Designing a minibinder against a Bacilli methyltransferase

The binder covers an exposed strand near the target's N terminus, the C-terminal helix on one side of it, and a patch of nonpolar and charged residues on the other. It is 67 residues long and meets this surface with a strand, a loop and two helices. All structures and outcomes here are model-based predictions, untested by experiment.

Target: MTSPLTYELFNEDYQHILDHKVKGDLLIIDPPYNINIGDNEWDNDFDYEELFGVLKETLATDGTILLFNPPQNLVLLIKLIEQFEFELQDLLLWQKPNIVPSYIRSQGYTTKGREYIFYLTHKGKKPYFKLHSFKKYHDGIYKYPRVTSNNRVHICQKPNNLIEDLIMRHSKPNDLVIDLFLGSGVSAKVASQLRRHFIGYENDLETYNQIIGVLKS

Starting binder: MRVYVLRDENGNIILALIEPDPSDSPVPGLEELTDPAELEAFRERHRAFRERFSDRGRERRDRERDR

This is the structural model for those sequences.
Amino acid sequence: MTSPLTYELFNEDYQHILDHKVKGDLLIIDPPYNINIGDNEWDNDFDYEELFGVLKETLATDGTILLFNPPQNLVLLIKLIEQFEFELQDLLLWQKPNIVPSYIRSQGYTTKGREYIFYLTHKGKKPYFKLHSFKKYHDGIYKYPRVTSNNRVHICQKPNNLIEDLIMRHSKPNDLVIDLFLGSGVSAKVASQLRRHFIGYENDLETYNQIIGVLKS
Amino acid sequence: MRVYVLRDENGNIILALIEPDPSDSPVPGLEELTDPAELEAFRERHRAFRERFSDRGRERRDRERDR
Repeated sequence: MTSPLTYELFNEDYQHILDHKVKGDLLIIDPPYNINIGDNEWDNDFDYEELFGVLKETLATDGTILLFNPPQNLVLLIKLIEQFEFELQDLLLWQKPNIVPSYIRSQGYTTKGREYIFYLTHKGKKPYFKLHSFKKYHDGIYKYPRVTSNNRVHICQKPNNLIEDLIMRHSKPNDLVIDLFLGSGVSAKVASQLRRHFIGYENDLETYNQIIGVLKS
Repeated sequence: MRVYVLRDENGNIILALIEPDPSDSPVPGLEELTDPAELEAFRERHRAFRERFSDRGRERRDRERDR
């Protein structure tokens, strides 16, 4: 008989994690990207400095942050990584082999076939990393097809097997996984399957209610 | 604090959703935990969970391992 898992799921703004005074072993963070592609001055309203303040207070001493973000934000993120005394361990790549690139309206390289994950720790800290097994080396390139429209709950949904691989590699059973931007709820479901405790935030009520339904199934 | 649970076929709690500051919104598909004995057992487990993942709880475990 297995021990029960504890999930705390909140329909609130992510900053409220600070009220709980807990530290996560693995933070999987996929925030709004604030990419201004045109002259849309209002597209850049998510406060990354505030996010990094919350991450600093929420990450356990030997914990890991996996932050999904595009290279357009690289300069900002490097500045914040230094400011909040994090360390960039690596830049991971999610390669999507099932993308058919569109070149009709693009100049340069298409970015639809890849996404990036900033692998962060507290500065000078040695996090858990599942490299001690005899399948010991990973090049940081995660080759997983994107979720197709037939199987997708959300347009930005990450695939289950990508999230499973990340959680297995960067945490242990009974560790605490935190996701401040739940979206489709894939992280919550996968954490349950892998026997991790979980805290998650989603401020959109409709999306939040969909996550609860996914967990019950 | 309201606690909603999911039970397996034998009635065992396998997942607990905690709303420490309850909203007006119900949680569809989950059962609210109302039995006083179950609530008391859950409160003890929840306190242990928070302690386990707090700074103080992590530091205490490190000291105990070093003994």

Each trial makes substitutions in the parent, the best binder so far, and is compared with it.

1. P26Y, G29R and R52Q are made together. Loop residue P26 has no steady contact, the G29 backbone hydrogen-bonds to target K216, and helix residue R52 grazes target N174 and H197. Predicted binding is weaker, and the variant cannot be placed reliably. Arginine may disfavor a backbone shape that glycine allows, but no substitution is isolated.

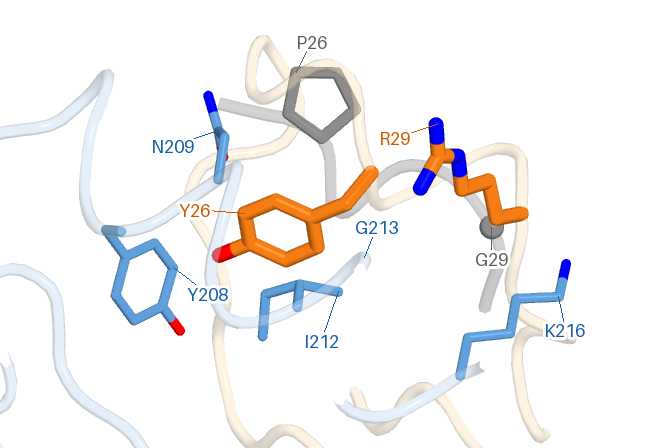
P26Y and G29R, overlaid on the parent's pose near target Y208, I212 and K216, with old side chains gray, new ones orange and target residues blue. Each close-up shows one of several predicted models, with close polar atoms joined by dashes; the description keeps to bonds found in a majority of the models.

2. P26D accompanies F49E and F53N in the first helix. F49 rests on target T6, L176 and H197, while F53 contacts target D175, L176 and H197 and shares a backbone hydrogen bond with K23. The combination is computed to be unfavorable, and its position is uncertain. Polar side chains probably cover this largely nonpolar patch less well than two rings.

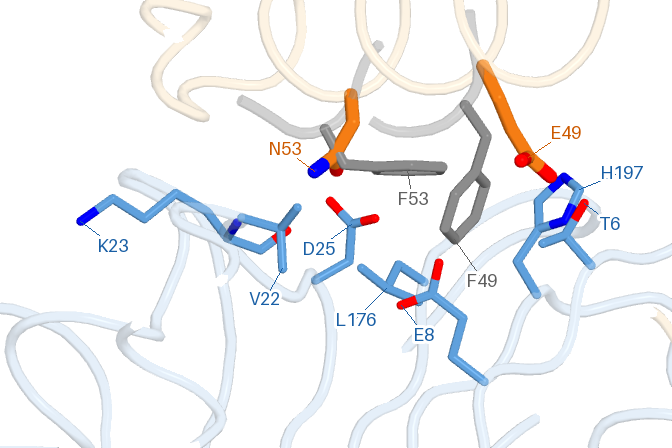
F49E and F53N, overlaid on the parent's pose near target T6, K23, L176 and H197.

3. R45E reverses the charge of a helix residue that brushes target P4 and L5. The substitution is expected to help, and the variant becomes the parent. E45 has no steady contact, while binder F49 trades target L176 for E8. These small shifts do not explain the gain.

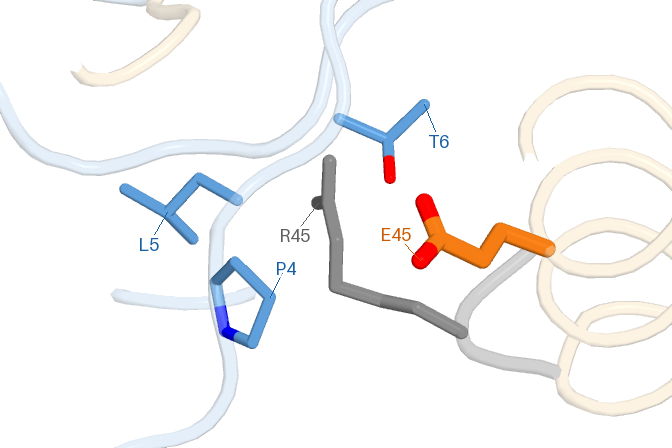
R45E beside target P4, L5 and T6.

4. L17F is paired with F53N. Strand residue L17 lies against target L9 and Y208, and F53 against target L176 and H197. The variant is expected to be a weaker binder, with no dependable placement. Phenylalanine may crowd the leucine's site, or asparagine may leave the other patch poorly covered.

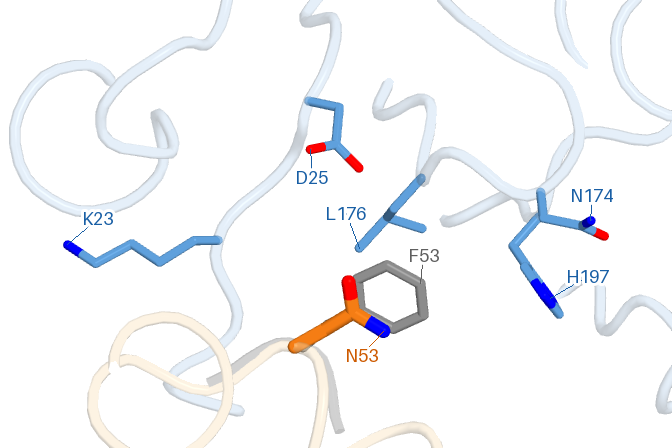
F53N near target K23, L176 and H197.

5. I14L alters a strand residue in slight contact with target Y7. Predicted binding is about the same, so the parent stays. Leucine touches Y7 just as lightly, although binder L17 loses target Y208. This peripheral site seems to accept either isomer.

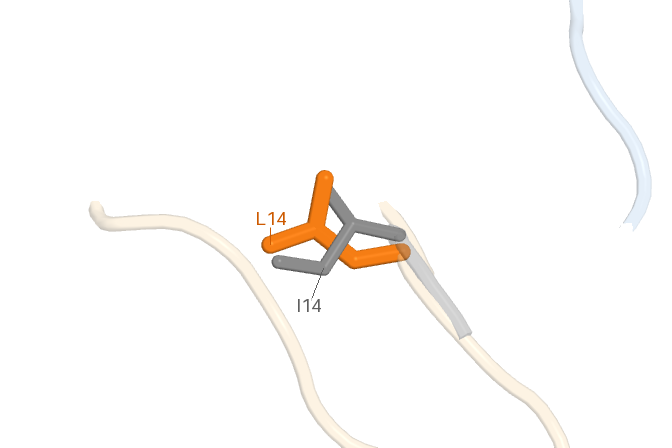
I14L, with no target residue close enough to draw.

6. I18A, P20N and D55R span the interface. I18 contacts target E8 and F10, and its backbone hydrogen-bonds to target L9, N11 and Y208. P20 meets target E12, and D55 forms a salt bridge with target K23. The set is predicted to destabilize the complex, leaving its geometry unresolved. Alanine offers less nonpolar surface, and arginine puts like charge beside K23; either could contribute.

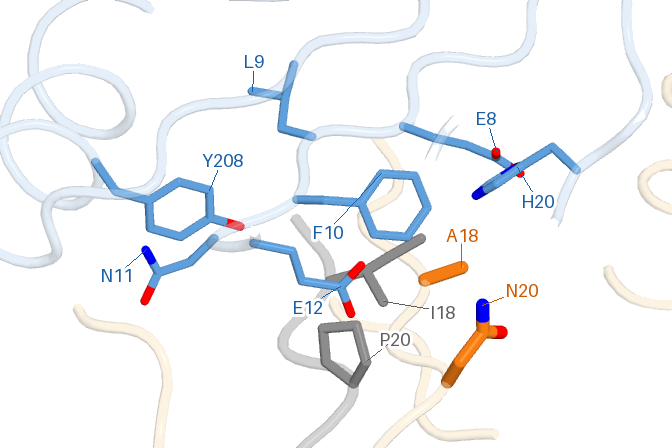
I18A and P20N near target E8, F10, N11 and E12.

7. L30F and F49Y enlarge two side chains. Loop residue L30 leans on target I212, and F49 sits against target T6, E8, H197 and I199. Predicted binding is much weaker, and no reliable arrangement emerges. The added ring may not fit against the target helix, or the tyrosine hydroxyl may be buried without a partner.

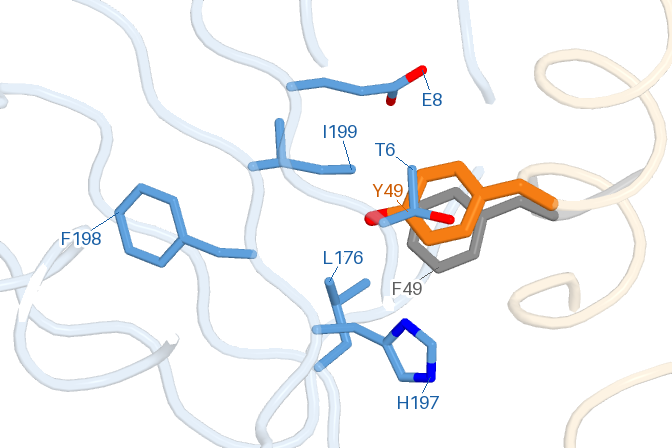
F49Y among target T6, E8, L176, H197 and I199.

8. S54I replaces a serine between the binder's helices that skims target K21 and K23. It is expected to hurt. Isoleucine gains contact with K21, but binder D55 loses its salt bridge to K23, and binder R58 loses both its contact with K23 and its hydrogen bond to that backbone. The branched side chain probably shifts the second helix, costing more than it adds.

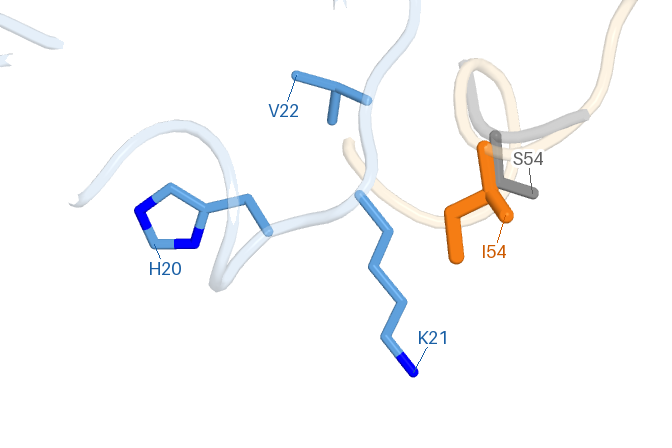
S54I near target H20, K21 and V22.

9. L30I and F53W change the residues lying on target I212 and on target L176 and H197, respectively. The pair is computed to be strongly unfavorable, and the binder's position is unclear. Both remain hydrophobic, which suggests that shape matters at one or both sites.

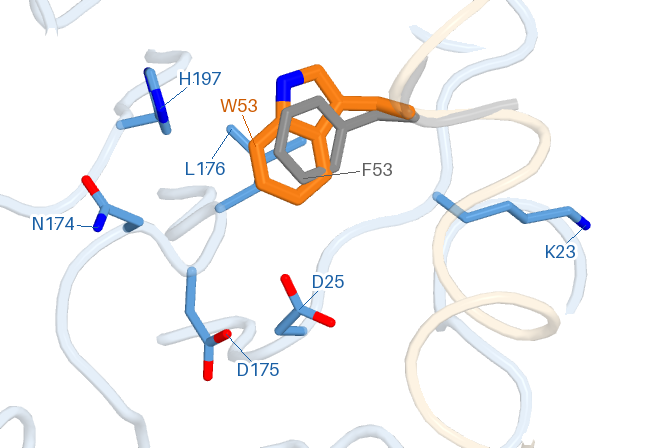
F53W near target K23, D175, L176 and H197.

10. I18N is combined with F49Y. I18 lies along the target strand at E8 and F10, and F49 covers target T6, E8, H197 and I199. The variant is expected to be a much weaker binder and has no trustworthy placement. Both substitutions bring polar groups into packed sites. F49Y is shared with trial 7, which casts suspicion on it without isolating it.

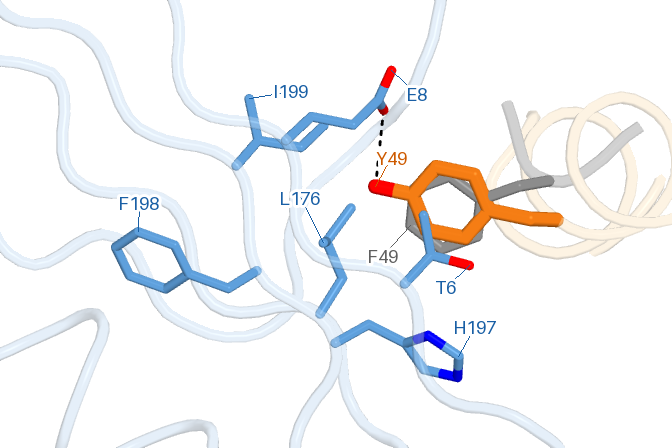
F49Y near target T6, H197 and I199.

11. L17Y and G29R alter the leucine against target L9 and Y208 and the glycine hydrogen-bonded to target K216. They are predicted to destabilize the complex greatly, and its structure is left uncertain. Extra bulk may be hard to accommodate at either site along the target's C-terminal helix.

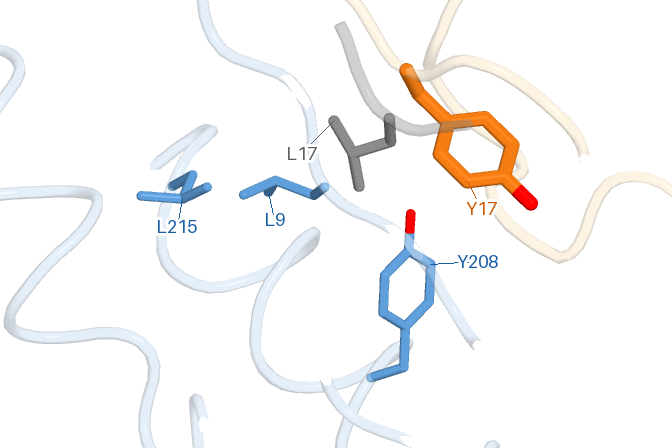
L17Y near target L9, Y208 and L215.

12. E19Q changes a strand residue with no steady contact, and H46S a helix residue that touches and hydrogen-bonds to target E8. Predicted binding is much stronger, and both substitutions pass into the new parent. Q19 lies against target N11 and hydrogen-bonds to it, S46 keeps a hydrogen bond to E8, and binder F49 moves from E8 back to target L176. The neutral amide may suit a strand flanked by acidic residues, and serine may give the helix room to settle. Their shares cannot be separated.

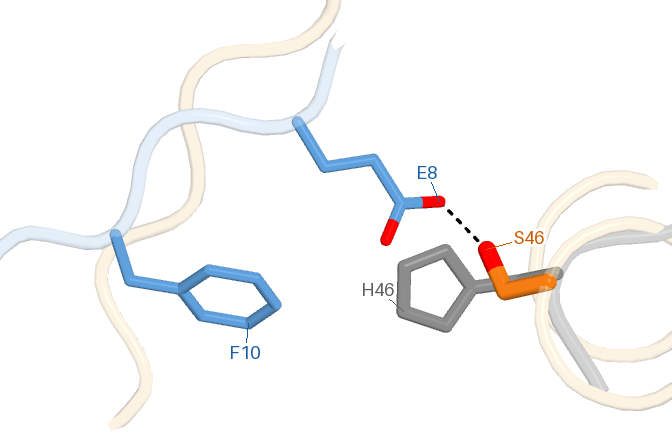
H46S beside target E8 and F10.

13. I14L is tried in this parent, where I14 still only grazes target Y7. It is computed to be roughly neutral and is not kept. The light contact persists, again suggesting little preference between the two side chains.

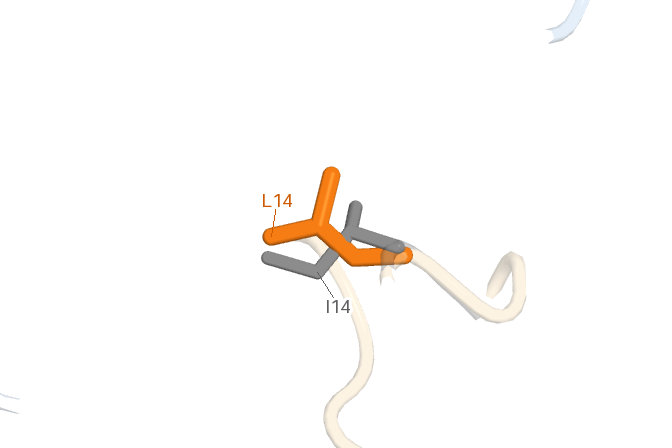
I14L, with no target residue near enough to show.

14. A16G and P20Q replace the alanine whose backbone pairs with target Y7 and L9 and the proline against target E12. The pair is expected to hurt. G16 keeps the pairing, Q20 adds a hydrogen bond to E12, and binder D24 reaches target L205, but binder Q19 loses its hold on target N11. That loss may outweigh the gains, and both substitutions probably make the backbone more flexible.

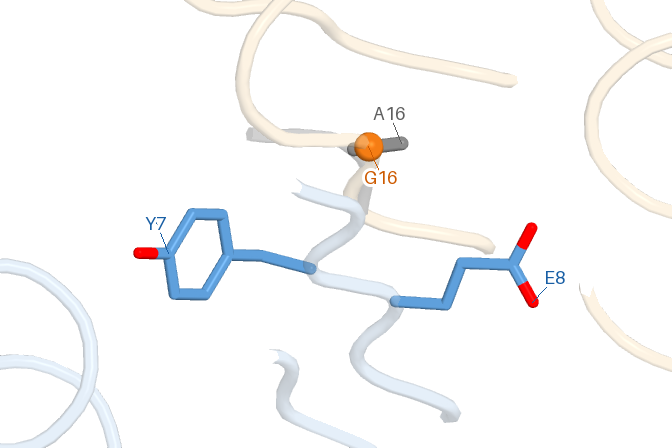
A16G alongside target Y7 and E8.

15. L17E and R52K are made together. L17 is nestled against target L9, Y208 and I212, whereas R52 only brushes target H197. Predicted binding is far weaker. E17 still touches Y208 and hydrogen-bonds to it, but gives up L9 and I212. Binder L15 loses target Y7, and binder I18 loses its hydrogen bonds to target N11 and Y208. K52 stays peripheral, while binder F53 gains target V22 and D175. A charge in the nonpolar groove is the likelier cause, since the losses cluster around it.

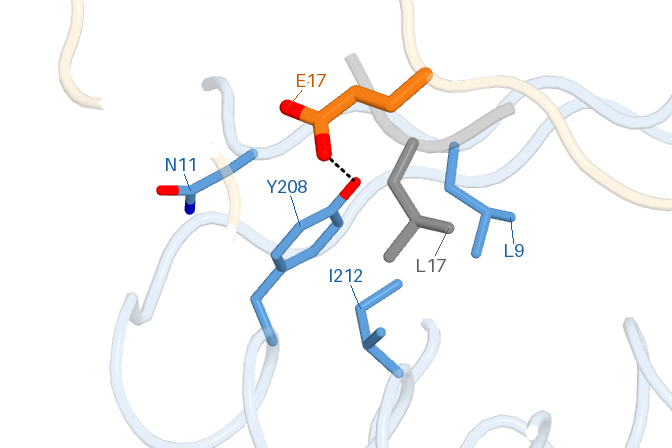
L17E among target L9, N11, Y208 and I212.

16. Y4L, F42L and E45R affect outlying positions: Y4 and E45 have no steady contact, and F42 skims target E8. The set is predicted to stabilize the complex and is kept. Neither leucine touches the target steadily, and R45 again brushes target P4 and L5. Binder P28 gains target N209, while binder L15 loses target L215 and binder I18 its hydrogen bond to target Y208. The contacts offer no clear explanation. Because this undoes trial 3, neither charge can be called generally preferable at position 45.

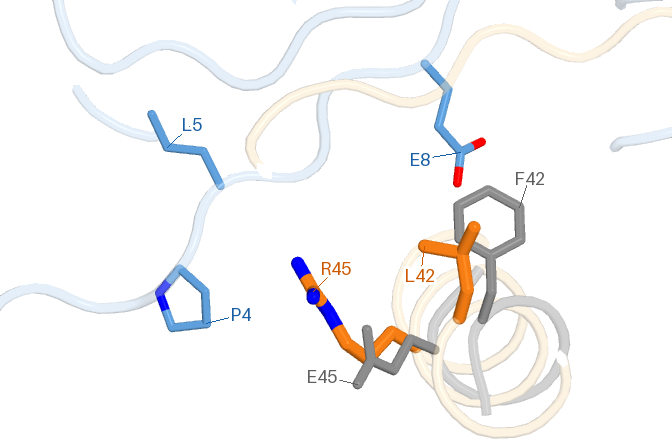
E45R and F42L near target P4, L5 and E8.

The best design overall comes from trial 16 and differs from the start by Y4L, E19Q, F42L and H46S. It is expected to be a much stronger binder than the start, and its interface is predicted with confidence.

Final binder: MRVLVLRDENGNIILALIQPDPSDSPVPGLEELTDPAELEALRERSRAFRERFSDRGRERRDRERDR

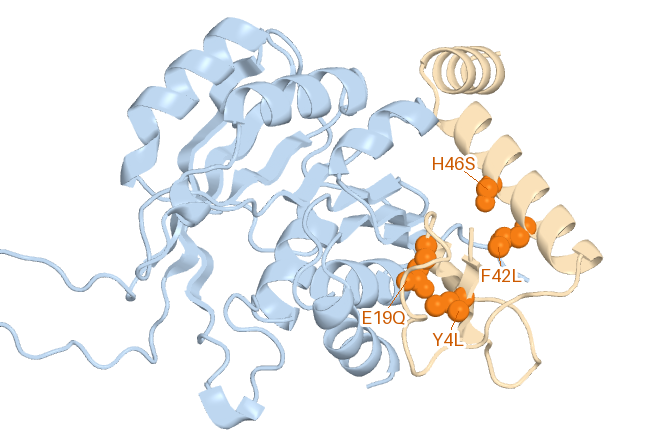
The final complex, with the target pale blue, the binder pale orange and side chains that differ from the start as orange spheres.

The predictions favor a binder strand that pairs, through A16 and I18, with the backbone of target Y7, L9 and N11. Its side chains are best kept nonpolar, with L15 on target Y7 and L9, L17 between target L9 and Y208, and I18 on target F10, followed by an amide at position 19 for target N11 and proline at 20. In the binder's loop, V27 and L30 cover target I212, and G29 hydrogen-bonds to target K216.

On the other side, the predictions favor phenylalanines at binder positions 49 and 53 over target L176 and H197. Binder S46 and R50 give target E8 a small hydrogen-bonding partner and a positive charge, while binder D55 and R58 form salt bridges with target K23 and D25, respectively. The predictions argue against a bulky branched residue at 54 and, though only from combined substitutions, against polar or larger side chains at 17, 49 and 53, smaller or polar ones at 18, reshaping L30, and arginine at 29. A new contact appears to be worth little if it disturbs the strand pairing or the hold on target K23.